Q: The target is an addiction module toxin of the RelE/StbE family, from Hyphomicrobiales.

Target sequence: MWTIRVEKRALKDISRLQRSDQRRILDFLENRLAQRDNPRELGEALTGPLAGLWKYRVGSFRILTRIDDSAIAIWVVQVGDRREVYR

Starting nanobody, numbered sequentially along the chain: EVQLVESGGGLVQPGRSLTLSCAASGFTVSTSVLGWYRQAPGKQRELVAAISLAIIVYADSVKGRFTISRDNAKNSIYLQMNSLRPEDTALYYCARPPGFPSPGNFKYWGQGTQVTVSS

Here is the predicted structure of the unmutated complex.
């Protein structure tokens, strides 16, 4: 099982969401992403300036992560509505 | 009925360690989000650390020094506090946030356990 670590920016992003959205994101992270043998299968690799990050979709929200295979950890770096993440 | 009981606070010198405990009843800790929060005089309550099934969160000010853990058999969470500093002085609370760990006013708080770091 992967450990999910939440960076300061992402914690702030999530904390401002409605409880139902927080619960949807928490459920995805804990019950789908962390349980997957290869979490990359659920997401999309980013390119360009964001190369090295992985994006996941939960409803209208996007979750940006960095995956650390050696520590078996997934770092959540940003969460936002698709409009906010796509600046 | 949901209850959270904190223990393990005290007066310690800088650089020393303490372990805080939070015993839970009325729900299962292994499937819940639980967290340690602290409030220093004149400051707002702030998140220190939180744990759930797969998620672990630390405040930047305590990363590398504090470790949150869970003992499912005792239905408890712990906070191991190493390399304590005077700025860690605060009343420490265990709480069950309704979603992700966040600052806020939650219904289920204990009375807290005082940690004082002083020469």
């Amino acid at each position: 099982m992967w450990t999910i670590r939440v960076e300061k920016r992402a914690l702030k992003d999530i904390s401002r969401l409605q409880r139902s959205d927080q619960r949807r994101i928490l459920d995805f992270l804990e019950n789908r992403l962390a349980q997957r043998d290869n979490p990359r299968e659920l997401g999309e690799a980013l390119t360009g300036p964001l190369a090295g990050l992985w994006k996941y979709r939960v409803g209208s929200f996007r979750i940006l992560t960095r995956i650390d295979d050696s520590a078996i950890a997934i770092w959540v770096v940003q969460v936002g509505d698709r409009r906010e993440v796509y600046r | 009925e949901v209850q959270l009981v904190e223990s393990g606070g005290g007066l310690v010198q800088p650089g020393r360690s303490l372990t805080l405990s939070c015993a839970a009843s009325g729900f299962t800790v292994s499937t819940s989000v639980l967290g340690w929060y602290r409030q220093a005089p004149g400051k707002q309550r702030e998140l220190v650390a939180a744990i759930s099934l797969a998620i672990i969160v630390y405040a930047d000010s305590v990363k590398g020094r504090f470790t949150i853990s869970r003992d499912n058999a005792k239905n408890s969470i712990y906070l191991q506090m190493n390399s304590l500093r005077p700025e860690d002085t605060a009343l420490y609370y265990c709480a069950r946030p309704p979603g992700f760990p966040s600052p806020g006013n939650f219904k289920y708080w204990g009375q807290g356990t005082q940690v004082t770091v002083s020469s």

A: Every structure and binding outcome here is a prediction, with no experimental measurement behind it.

Q: The first trial is L53R, in the binder's CDR2. What does it do?

A: L53 hydrogen-bonds through its backbone to target E30. With arginine, predicted binding is improved, and this becomes the working design. R53 keeps that bond, rests against E30, and adds hydrogen bonds to the E30 backbone and to target N31. A long polar side chain probably suits this polar stretch of helix better than leucine does.

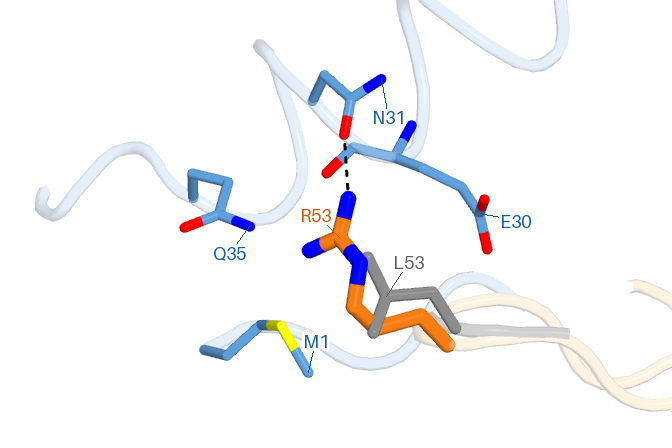
L53R beside target E30 and N31, with the old side chain gray, the new one orange and target residues blue. These views use one predicted model apiece and draw its polar contacts as dashes; a bond that most other predictions lack is treated as absent in the text.

Q: What about R53Y at the same position?

A: R53 is bonded to target E30 and N31. Tyrosine ranks worse, so arginine stays. The ring lies against target M1 and E30 without those hydrogen bonds, which suggests that polar contacts matter more here than added packing.

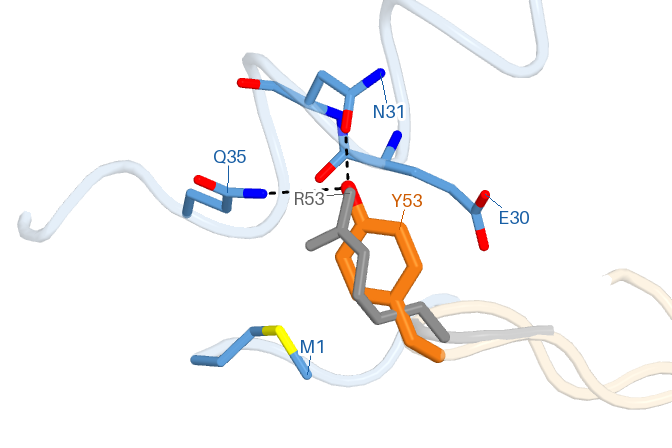
R53Y with target M1, E30 and N31.

Q: How does I55W, also in CDR2, fare?

A: I55 nestles among target I4, L26, L29 and E30. The predicted effect is strongly negative, and the mutation is dropped. The variant has no reliable placement on the target, so its contacts are unknown. Tryptophan may be too bulky for this largely hydrophobic patch.

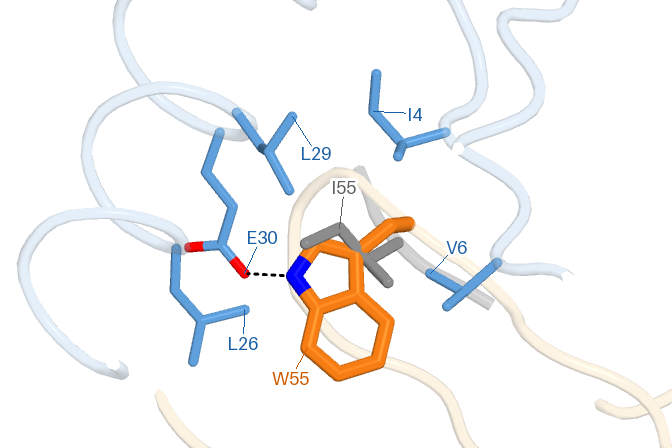
I55W among target I4, L26, L29 and E30.

Q: And I56T, one residue along?

A: I56 pairs backbone to backbone with I4, on a target strand. Threonine is inferior by the score, and isoleucine is retained. The backbone hydrogen bond survives, so the contacts leave the decline unexplained.

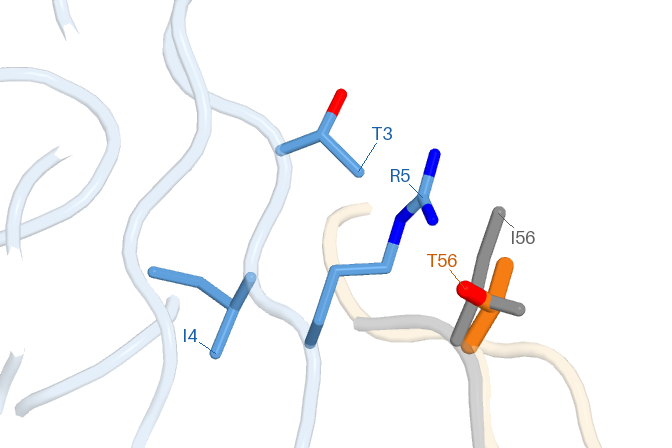
I56T alongside target T3, I4 and R5.

Q: What happens with P101H in CDR3?

A: P101 only grazes target L11. The variant is expected to be a weaker binder and is set aside. Histidine just brushes target S15, while binder I56 gains a backbone hydrogen bond with target V6. Proline's rigidity may help shape the loop, though the contacts offer no clear reason.

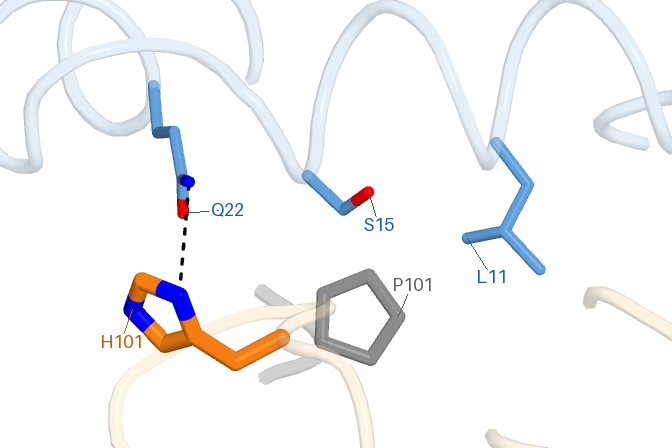
P101H near target L11, S15 and Q22.

Q: Suppose I55K and P101F are made together?

A: I55 sits against target I4, L26, L29 and E30, whereas P101 skims L11. The pair ranks far worse, and neither mutation is kept. No dependable complex emerges. Putting a charged lysine among hydrophobic residues is a plausible cause, but this trial cannot separate that from the loss of proline.

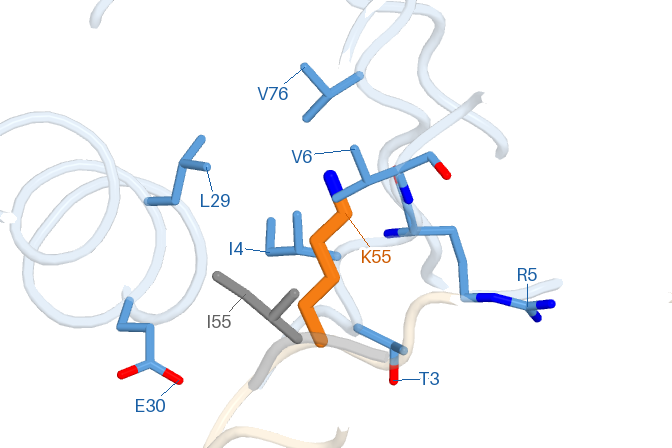
I55K, with the variant overlaid on the earlier design's pose, near target I4, V6, L29 and E30.

Q: What does S102V do in CDR3?

A: In the working design, S102 has no lasting contact with the target. Valine is superior by the score and is carried forward with R53. It settles against I14 and S15 on a target helix, where a small nonpolar side chain probably packs better than serine's hydroxyl.

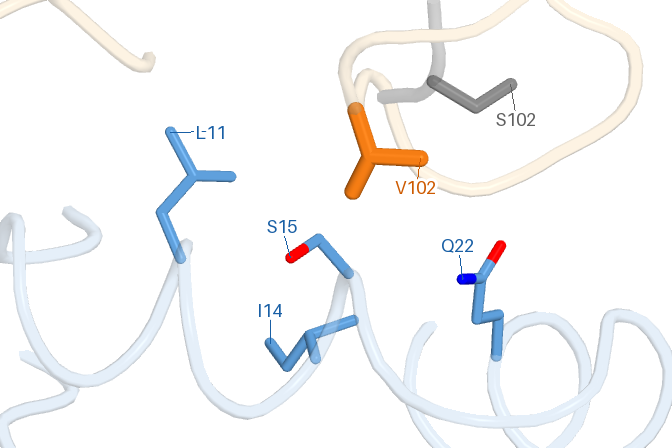
S102V beside target L11, I14 and S15.

Q: Back in CDR2, how does A54M compare?

A: A54 uses its backbone to hydrogen-bond with target I4 and E30, and it also leans on E30. Predicted binding is greatly reduced, so alanine remains. Methionine preserves those contacts and reaches target M1 and A34, while binder R53 gains packing against E30. Added contact evidently need not help; the long side chain may crowd a spot where the chains run close together.

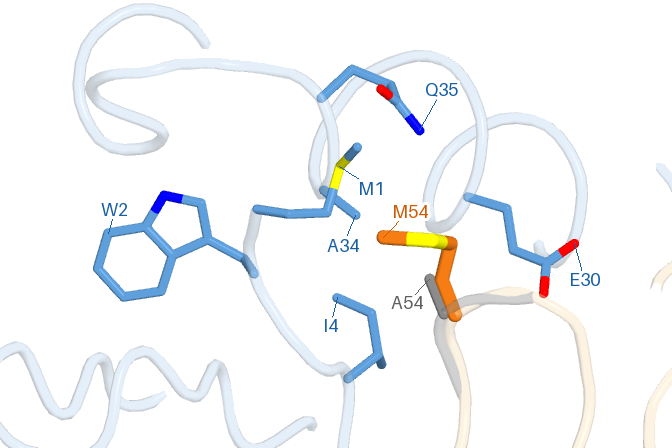
A54M with target M1, I4, E30 and A34.

Q: What comes of combining S52R and R53N?

A: In CDR2, S52 hydrogen-bonds to target E30, and R53 to E30 and N31. This variant is far inferior by the score, leaving the working design as it is. Its position on the target is uncertain. Arginine might not fit where serine does, and asparagine might fall short of N31, but neither effect is isolated.

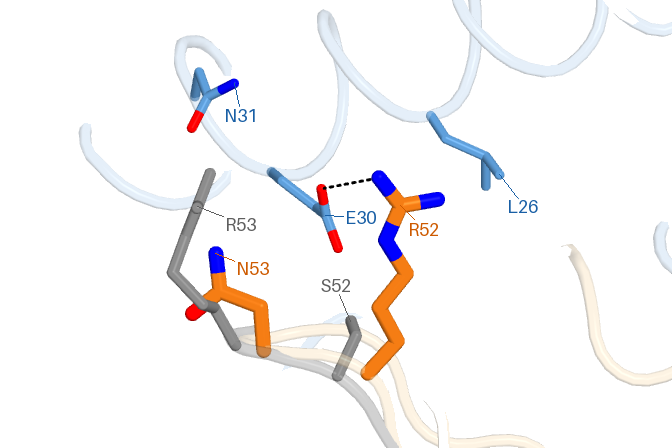
S52R and R53N near target L26, E30 and N31.

Q: How about P97A, in CDR3?

A: P97 makes no consistent contact with the target. The predicted effect is positive, and A97 joins the working design. Alanine has no steady contact either, but the interface shifts. Binder V102 and P103 now touch target L11, and binder N105 hydrogen-bonds to target Q22. Meanwhile binder I55, P98 and F100 lose their packing against target L26, R19 and L11, respectively. Removing proline may let the loop settle differently, an indirect benefit.

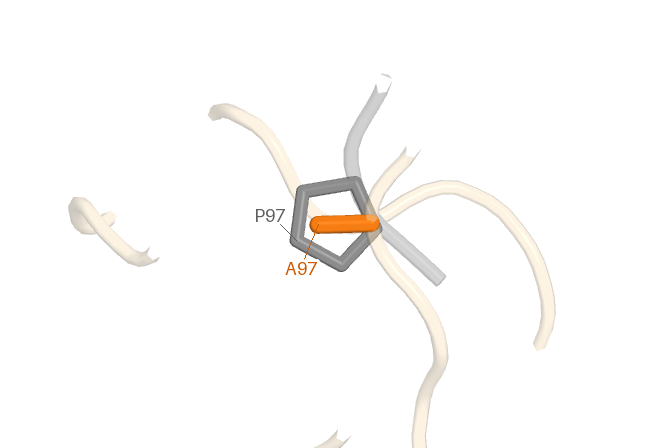
P97A, with no target residue near enough to be drawn.

Q: What is the result of A54T?

A: A54 still has its backbone bonds to target I4 and E30 and rests on E30. Threonine ranks worse and is not adopted. The bonds persist, but the packing moves from E30 to target A34. A branched side chain may be awkward in so little space.

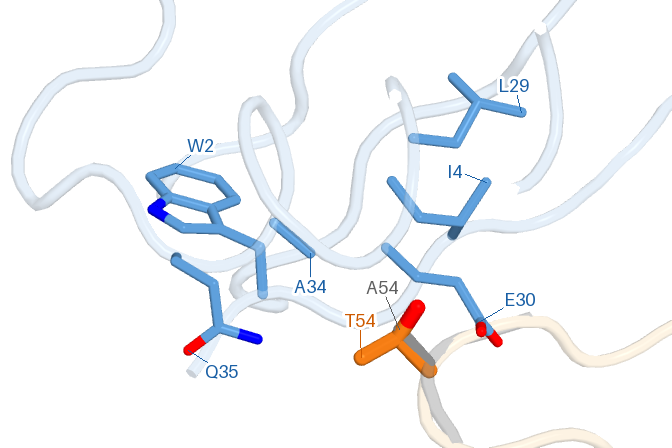
A54T beside target I4, E30 and A34.

Q: And I55G together with V102Y?

A: I55 now contacts target I4, L29 and E30, while V102 touches L11, I14 and S15. The variant is expected to be a much weaker binder, so both mutations are discarded. There is no trustworthy bound arrangement to inspect. Glycine removes a hydrophobic side chain and tyrosine may overfill the space by the helix; either or both could be responsible.

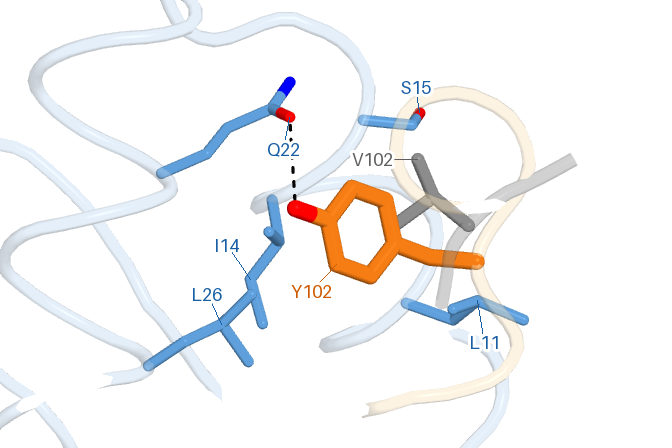
V102Y with target L11, I14, S15 and Q22.

Q: What about A54S in CDR2 with P98D in CDR3?

A: A54 is bonded to target I4 and E30, and P98 makes only glancing contact with target R19. The combination ranks better and becomes the working design. S54 keeps alanine's contacts, and D98 forms a backbone hydrogen bond to R19, although binder V102 and P103 lose their packing against target I14 and L11, respectively. Serine is probably small enough to fit, and an acidic residue may be welcome near arginine. Neither mutation can be credited alone.

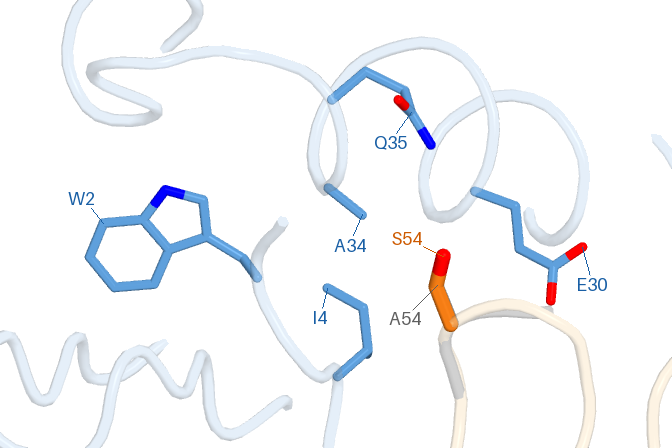
A54S near target I4, E30 and A34.

Q: How does I56P turn out?

A: Here I56 lies across target T3 and R5 and shares a backbone hydrogen bond with I4. The predicted effect is sharply negative, so I56 stays. The binder can no longer be placed with confidence. Proline lacks a backbone amide hydrogen and fits poorly within strands, so it probably disrupts the pairing.

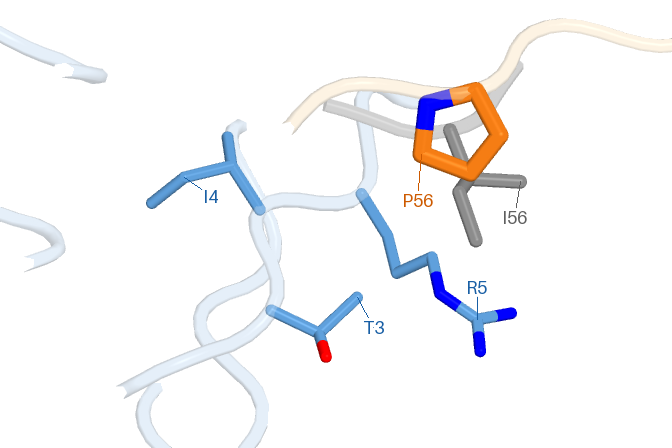
I56P alongside target T3, I4 and R5.

Q: What does F100V change in CDR3?

A: F100 presses against target I14, L26 and L29. Valine ranks much worse, and phenylalanine is kept. V100 touches Q22 and L26 but misses I14 and L29. Binder I55 regains contact with target L26, and binder I56 adds a backbone bond with target V6, yet these apparently cannot replace the ring's reach across the hydrophobic surface.

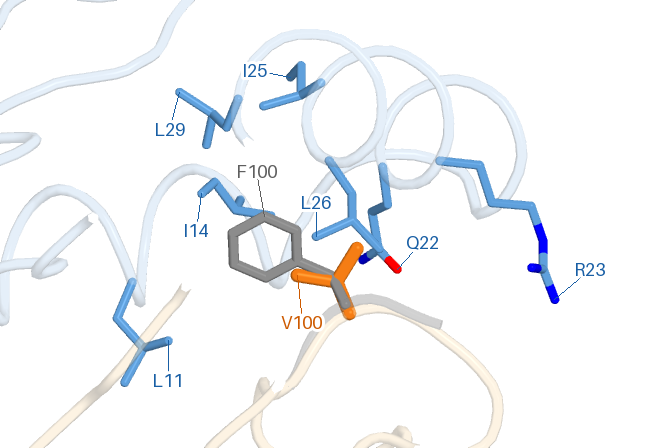
F100V among target I14, Q22, L26 and L29.

Q: And N105D, in the same loop?

A: N105 hydrogen-bonds to target R19 and Q22 and lies against R19. Predicted binding is heavily reduced, so the mutation is left out. Aspartate forms a salt bridge with R19, but the Q22 bond and the packing disappear. Asparagine can both donate and accept hydrogen bonds, which may be worth more here than a charge pair.

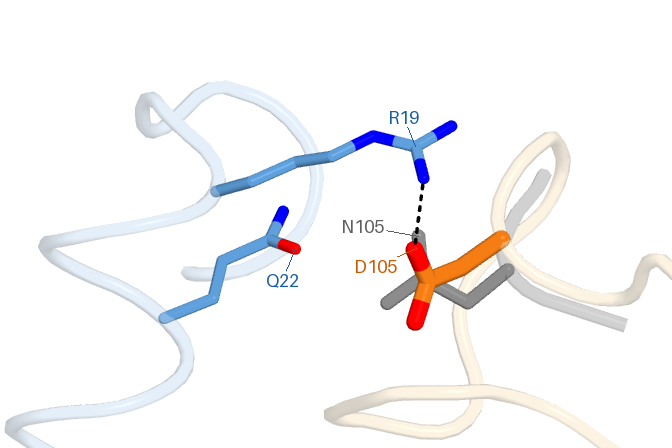
N105D with target R19 and Q22.

Q: Which design is best overall?

A: The one carrying L53R, A54S, P97A, P98D and S102V. It ranks far better than the start, and its interface is predicted with confidence.

Its sequence: EVQLVESGGGLVQPGRSLTLSCAASGFTVSTSVLGWYRQAPGKQRELVAAISRSIIVYADSVKGRFTISRDNAKNSIYLQMNSLRPEDTALYYCARADGFPVPGNFKYWGQGTQVTVSS

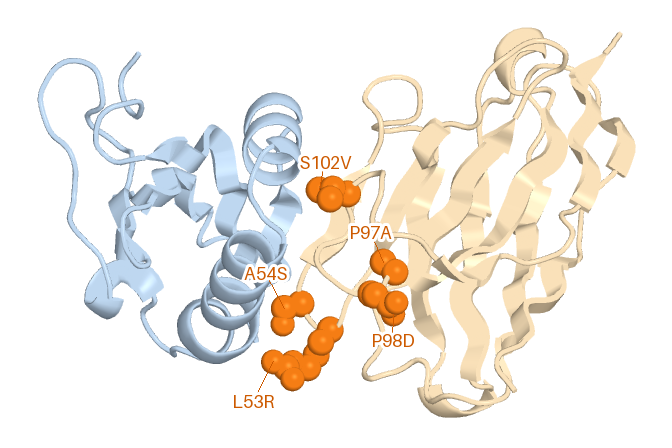
The whole final complex, with the target pale blue, the binder pale orange and side chains that differ from the start as orange spheres.

Q: What does this target want from a binder?

A: The predictions favor a CDR2 that pairs with the target strand at I4 and offers hydrogen bonds to target E30 and N31. On the binder, that means serine at 52, a long polar arginine at 53, a small alanine or serine at 54, and isoleucines at 55 and 56. Binder V57, Y58 and D60 also contribute contacts, the last a salt bridge with target K8, but no trial tests them.

In CDR3, they favor a large hydrophobic ring at 100 for target I14, L26 and L29, a compact nonpolar valine at 102, and a neutral amide at 105 for target R19 and Q22. Alanine is preferred to proline at 97, and proline to histidine at 101. D98 is supported only in company with S54.

They argue against long or branched side chains at binder position 54, tyrosine at 53, tryptophan at 55, threonine or proline at 56, a small residue at 100, and aspartate at 105. Lysine or glycine at 55, tyrosine at 102, and S52R with R53N also look unfavorable, though that evidence comes only from paired mutations.